Client: My target is a polymerase nucleotidyl transferase domain-containing protein from the TACK group, possibly just one domain of it: MELFRKATLLLRREGVLSIIFFGSRVIGKYKKDSDLDVLIIVRDEAKGLNFSESRIRFLKDTNIYLDTVIMTNTEFENNLALGTVLMGVSIAYCVTYDEINAYEKIENWSKEIRKYGAVLELPYGKFIVGRTIRKCKISFD

The starting binder is an antibody Fv: VH: EVQLVQSGAEVKKPGSSVKVSCKASGYTFTDYAMHWVRQAPGQGLEWIGEINPKSGTKKYNQKFKDRATLTVDKSTSTAYMELSSLRSEDTAVYYCARLSVENGQLYFDVWGQGTLVTVSS VL: DIQMTQSPSSVSASVGDRVTITCKASQSISNYLAWYQQKPGKSPKLLIYKANTLQSGVPSRFSDSGSGTDFTLTISSLQPEDFATYFCQQNLLFPYTFGGGTKVEIK

The predicted pose of the binder on its target:
């Protein structure tokens, strides 16, 4: 949780609409040096936002790589589908900043896709896509 | 045993439409998303879109959104891709491809044999 | 859209040669990359997914490296059956995009 707070404060800026953690650290199946996976949704006109300085700072402060996936809002809507990174997000996610109701959009989409019974195999286990095992919505101010 | 068999080659005039079929066998059709990809002669691959056969939900490459229509017939385990307002640059081999959902493989594990669509005056 | 730039467009090589193909994404795709092999008149065939994971039945002479934006496919000792066109693909987000392809030819 402290990692999520630190990352959120480093990533938040004008043009960012939502910040969503996912992957092994949200699932709770991670090693000390596991990456912190984050989805950053930006305004369509903010496509070119650069997070390199934030990623470098996070690595320096925590010794953990911040693995960022950046989408515009339009890309996010189009990627609520089988075959995208959002399949992995559907399994476990934590929203720490949200201007676009991404939490509810992911929740609703997860309910739709769990009916497939599709299995996603990750280094830390096998999961049914859309069968969310952990979700949270937290605000850091 | 898993197979995707596509309809035969077609020759079309500019301004017309084409509908390519893709019949699936050897697996539960509604358990896997179906994708369509094309390849112009001597060129790379271009993604057209995805259809979720269980819900009927469709996602399109924006380039094709106004001209492509993806459908399925669950009763025959067949997917269809229709492309309208054809132009010469639409001449390509059109593939259907199944998205793997087993063991976390998010890749095309089975492809149809391809359907050549030739658009000429 | 994420642009995938693949190089070279072709390479002439002999059996036993080491062949290296590069693929560059216009933005970070983490490790969401796959490599496909396509022989003339045939559909593409998956070689490597999630960068560094070989598809079952793919010879160990195929390997890849990279993450983020820069990726490399290597064939350590080219065999007669390896003369084909190779494509990279990002599978992070739609639209899926492919590299332009690299034709590996007999010299």

How does it sit?

Consultant: The structures and effects described here all come from computational predictions of the interface, not from measurements. Numbering is sequential along each chain; binder residues are marked heavy or light, and the rest are the target's.

The antibody gathers around the target's 80–84 loop. Heavy A33, E50 and L99 surround L82, light F94 lies against A81 and T84, and light Y96 hydrogen-bonds to the G83 backbone. On one side, heavy N52 and K54 meet Y116. On the other, light L92 and L93 cover V69, V85 and M71, and light S30 hydrogen-bonds to D67. Each candidate is compared with the parent, the best design so far.

Client: Does heavy E50K bind more tightly than the parent?

Consultant: No, it is predicted to bind less tightly. The CDR-H2 glutamate rests against L82, whereas lysine hardly reaches it, and heavy N52 loses its hold on Y116. New contacts from heavy K59 and light F94 apparently fail to compensate.

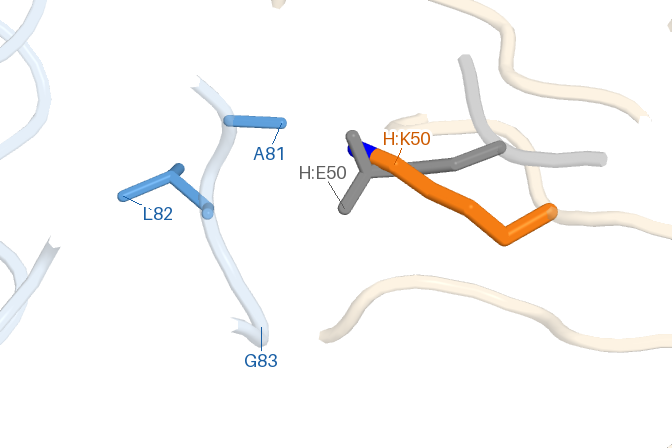
Heavy E50K beside target A81, L82 and G83, with the old side chain gray, the new one orange and target residues blue. Throughout, dashed lines are the polar contacts of just the one model drawn; only those that persist from model to model count as bonds in the text.

Client: Do light Q27F and light Y96T together damage the interface?

Consultant: Yes, predicted binding suffers. Light F27 reaches K47, but threonine at light 96 loses the tyrosine's hydrogen bond to G83, and the backbone bond between light L92 and V85 goes too. A loosened CDR-L3 is a plausible cause, though neither swap is isolated.

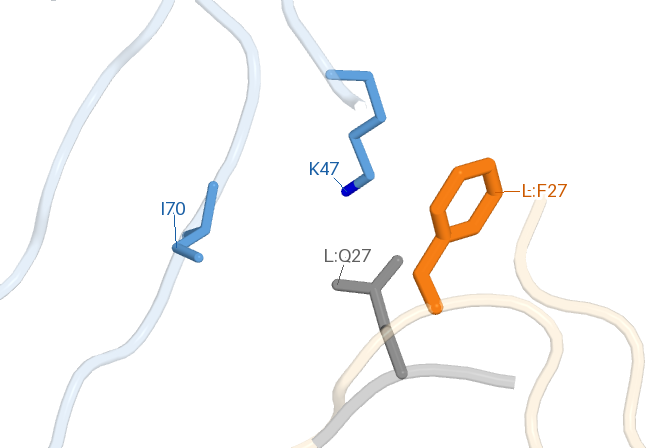
Light Q27F with target K47 and I70.

Client: What does heavy V101I do to affinity?

Consultant: It leaves predicted affinity about where it is. This CDR-H3 valine grazes A118 and V119. The longer isoleucine settles against A118, evidently too little to matter, so the parent stays.

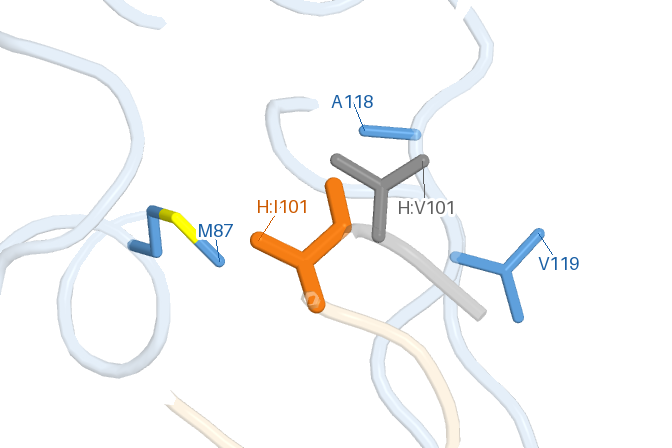
Heavy V101I near target M87, A118 and V119.

Client: How does light L92F affect recognition of the target?

Consultant: Modelled recognition suffers. Phenylalanine keeps leucine's packing with V69 and V85 and its backbone bond to V85, while light L93 gains contact with N79. The contacts don't explain the decline.

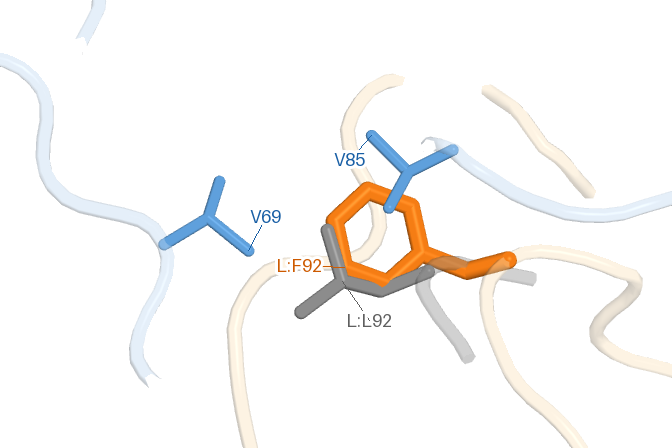
Light L92F beside target V69 and V85.

Client: Does the candidate with heavy E50R and heavy N52R bind more tightly?

Consultant: No, it is predicted to bind about as tightly. Both arginines only brush L82, giving up the glutamate's packing there and the asparagine's bond to Y116. New hydrogen bonds, from heavy K59 to the N78 backbone and light Q27 to the I70 backbone, may offset that. Positive charge at heavy 50 therefore doesn't always bring a net loss. Neither swap is kept.

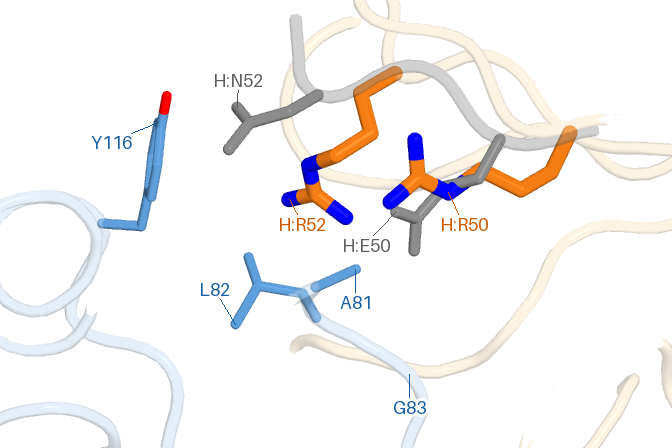
Heavy E50R and N52R with target A81, L82, G83 and Y116.

Client: Do heavy K54S and light L92G harm the interface?

Consultant: Yes, binding is expected to suffer. Serine at heavy 54 still contacts Y116. Glycine at light 92 keeps the backbone bond but has no side chain to cover V69 and V85. That lost hydrophobic packing is the likelier cause, although the swaps come together.

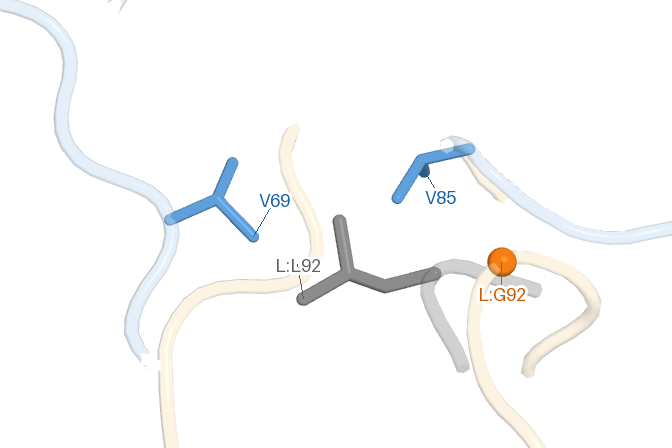
Light L92G beside target V69 and V85.

Client: What do heavy L99V and light F94Y do to affinity?

Consultant: They reduce predicted affinity. The shorter valine at heavy 99 lets go of L82, and heavy N52 loses Y116. Tyrosine at light 94 retains phenylalanine's contacts and adds G83. The visible losses are on the heavy chain, but a cost from the added hydroxyl can't be excluded.

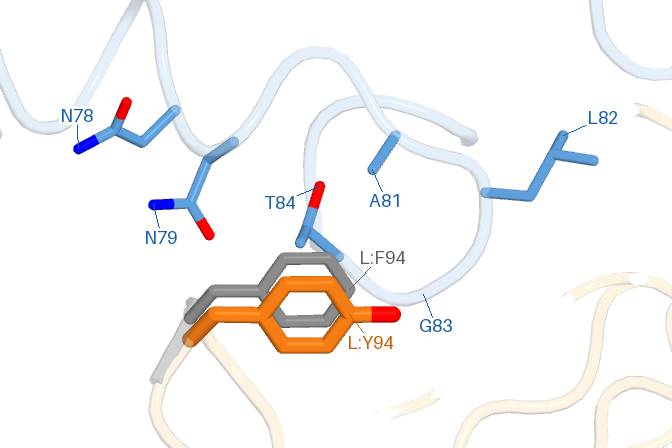
Light F94Y with target N79, A81, G83 and T84.

Client: What is the effect of heavy N103E on recognition?

Consultant: Computed recognition looks essentially the same. The CDR-H3 asparagine lies against E121, while glutamate leaves that like-charged residue and just skims V119. The E121 contact seems dispensable, and the parent stays.

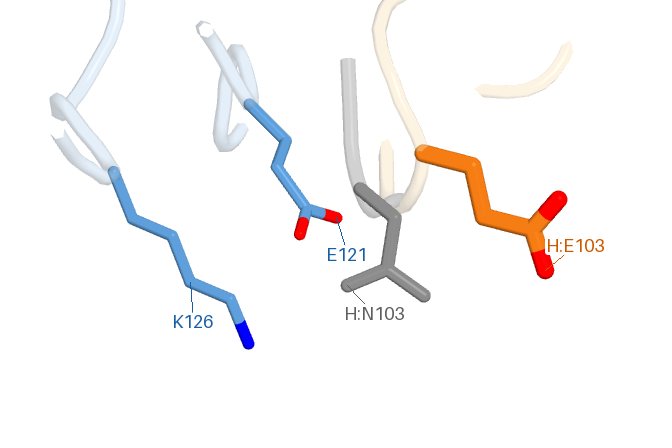
Heavy N103E near target E121 and K126.

Client: Does heavy D31M bind more tightly than the parent?

Consultant: No, about as tightly in the predictions. In CDR-H1, methionine lies against Y116, which aspartate scarcely meets. The added contact brings no clear benefit, so it isn't carried forward.

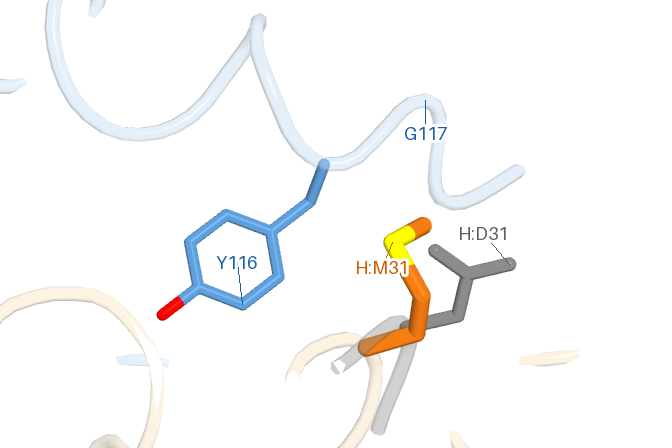
Heavy D31M beside target Y116 and G117.

Client: Does light F94A damage the interface?

Consultant: Yes, predicted binding suffers badly. Phenylalanine lies across A81 and T84 while its backbone bonds to N79. With alanine, the antibody can't be placed reliably on the target, so there are no new contacts to interpret. The ring probably helps seat CDR-L3 on the loop.

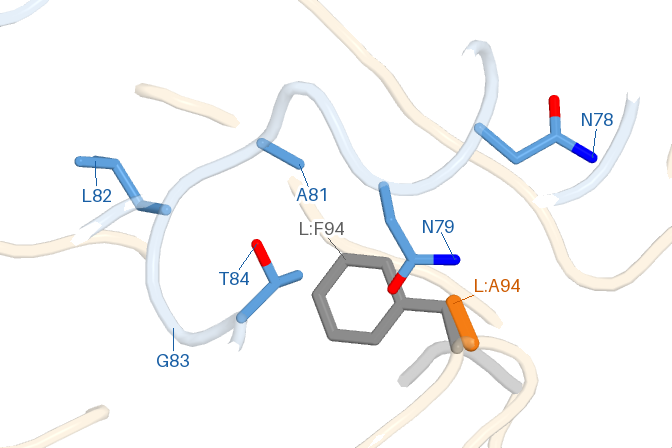
Light F94A with target N79, A81 and T84.

Client: What does light F94L do to affinity?

Consultant: It reduces computed affinity. Leucine keeps the N79 bond and T84 contact and adds packing against N79, but loses A81. A medium-sized hydrophobic side chain seems to replace the ring only partly, which fits alanine's larger loss.

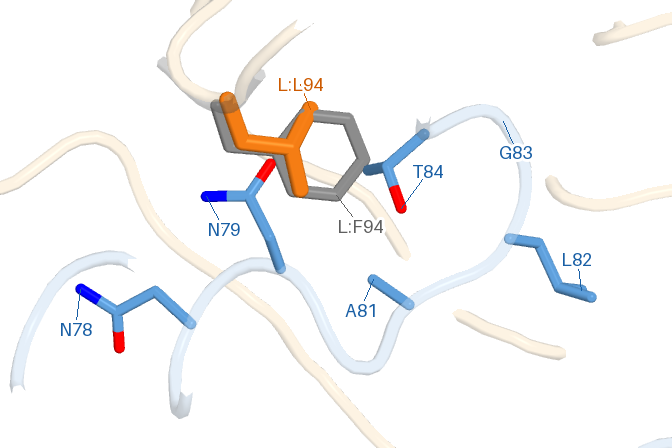
Light F94L with target N79, A81 and T84.

Client: How do heavy H35W and heavy V101W affect recognition?

Consultant: Predicted recognition suffers greatly. Heavy W101 reaches G83, M87, Y116 and L120, where valine only grazes the target. Heavy 35 makes no lasting target contact as either residue. The contacts alone don't explain the loss; two bulky rings may crowd the binding loops, but neither can be singled out. The starting design remains the parent.

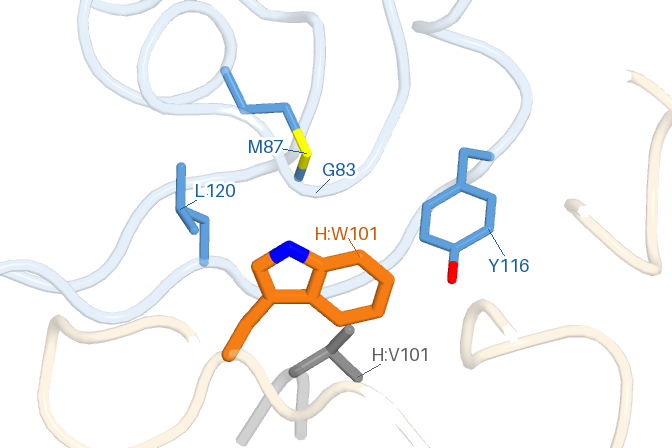
Heavy V101W with target G83, M87, Y116 and L120, the old binder laid onto the new pose.

Client: Does the candidate with heavy S55T and light L93F bind more tightly?

Consultant: Yes, it is predicted to bind more tightly. Leucine at light 93 contacts only M71, whereas phenylalanine spans V69, M71 and N79. Light D1 and Q27 also gain hydrogen bonds to E75 and the I70 backbone, respectively. Heavy 55 goes from brushing E112 and Y116 to no steady contact. A ring covering this largely hydrophobic patch is the likelier explanation, though it isn't isolated. Both swaps enter the new parent.

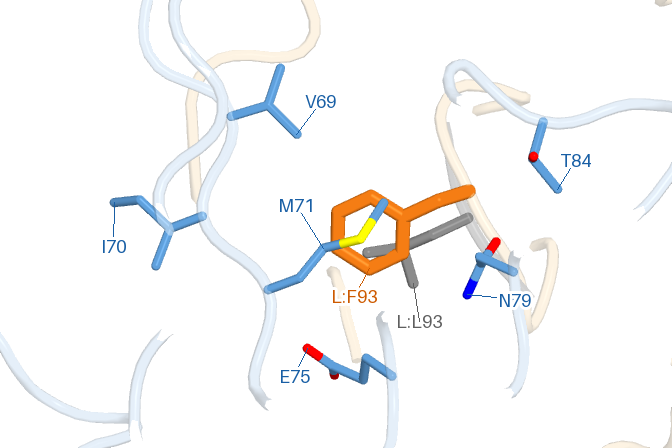
Light L93F among target V69, I70, M71, E75 and N79.

Client: Does light S30R damage the interface?

Consultant: No, it is expected to benefit binding. In the current parent, this CDR-L1 serine hardly reaches D67. Arginine forms salt bridges with D37 and D67, bonds to the D67 backbone and rests against F22. Its length and positive charge appear to suit the acidic pair, and the swap joins the parent.

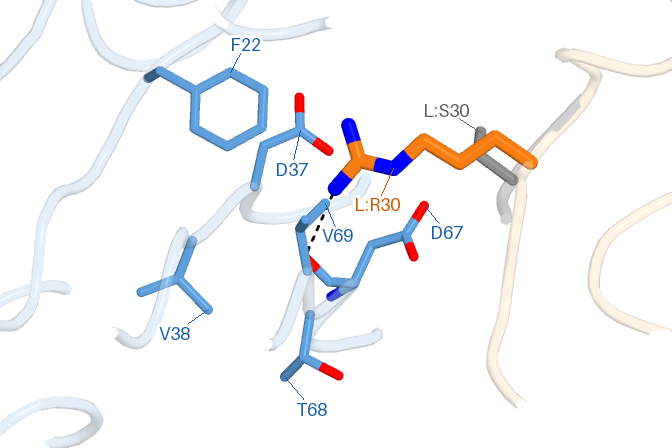
Light S30R with target F22, D37 and D67.

Client: What does heavy N52V do to affinity?

Consultant: It raises predicted affinity. In this parent, asparagine sits against L82 without its original bond to Y116. Valine contacts both, and heavy L106 regains M87. A compact nonpolar side chain plausibly fits between leucine and tyrosine better than a polar amide or a long arginine. The swap is kept.

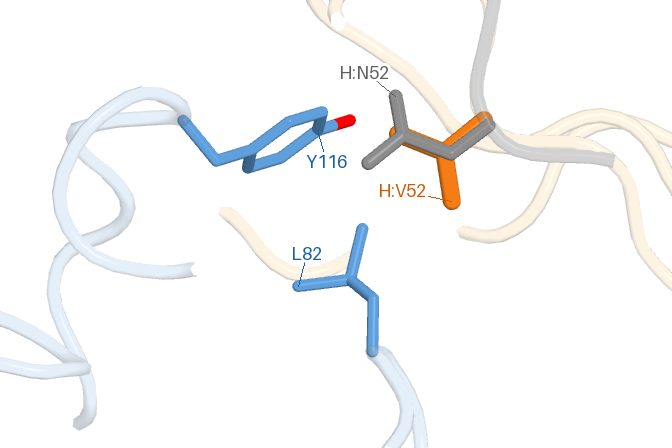
Heavy N52V beside target L82 and Y116.

Client: Which design comes out best overall?

Consultant: The one carrying heavy N52V and S55T with light S30R and L93F. Its predicted binding is far better than the starting design's, and its interface is modelled with confidence: VH: EVQLVQSGAEVKKPGSSVKVSCKASGYTFTDYAMHWVRQAPGQGLEWIGEIVPKTGTKKYNQKFKDRATLTVDKSTSTAYMELSSLRSEDTAVYYCARLSVENGQLYFDVWGQGTLVTVSS VL: DIQMTQSPSSVSASVGDRVTITCKASQSIRNYLAWYQQKPGKSPKLLIYKANTLQSGVPSRFSDSGSGTDFTLTISSLQPEDFATYFCQQNLFFPYTFGGGTKVEIK

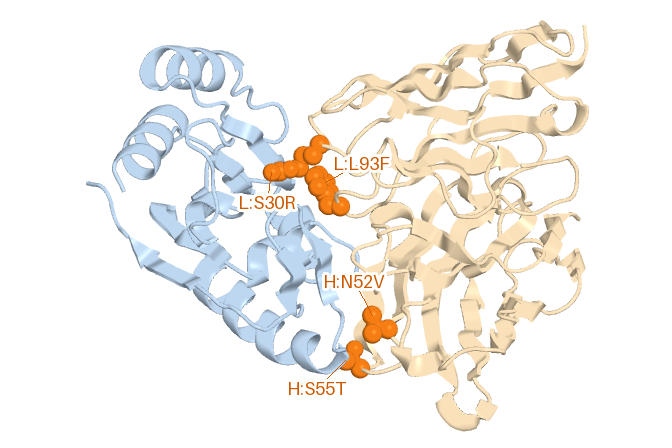
The whole final complex, with the target pale blue, the binder pale orange and side chains that differ from the start as orange spheres.

Client: So what does this target want from a binder?

Consultant: The predictions favor a hydrophobic CDR-L3: leucine at light 92 against V69 and V85, phenylalanine at light 93 over V69, M71 and N79, and phenylalanine at light 94 across A81 and T84. Tyrosine at light 96, bonded to G83, also looks worth keeping. Around that core, they favor arginine at light 30 for D37 and D67, and valine at heavy 52 between L82 and Y116, with heavy E50 left against L82.

They disfavor shrinking light 94, phenylalanine at light 92 and lysine at heavy 50. Paired swaps also argue, less directly, against glycine at light 92, threonine at light 96, heavy V99 with light Y94, and tryptophans at heavy 35 and 101. Extra contact alone, as with heavy M31 or I101, brings no clear predicted gain.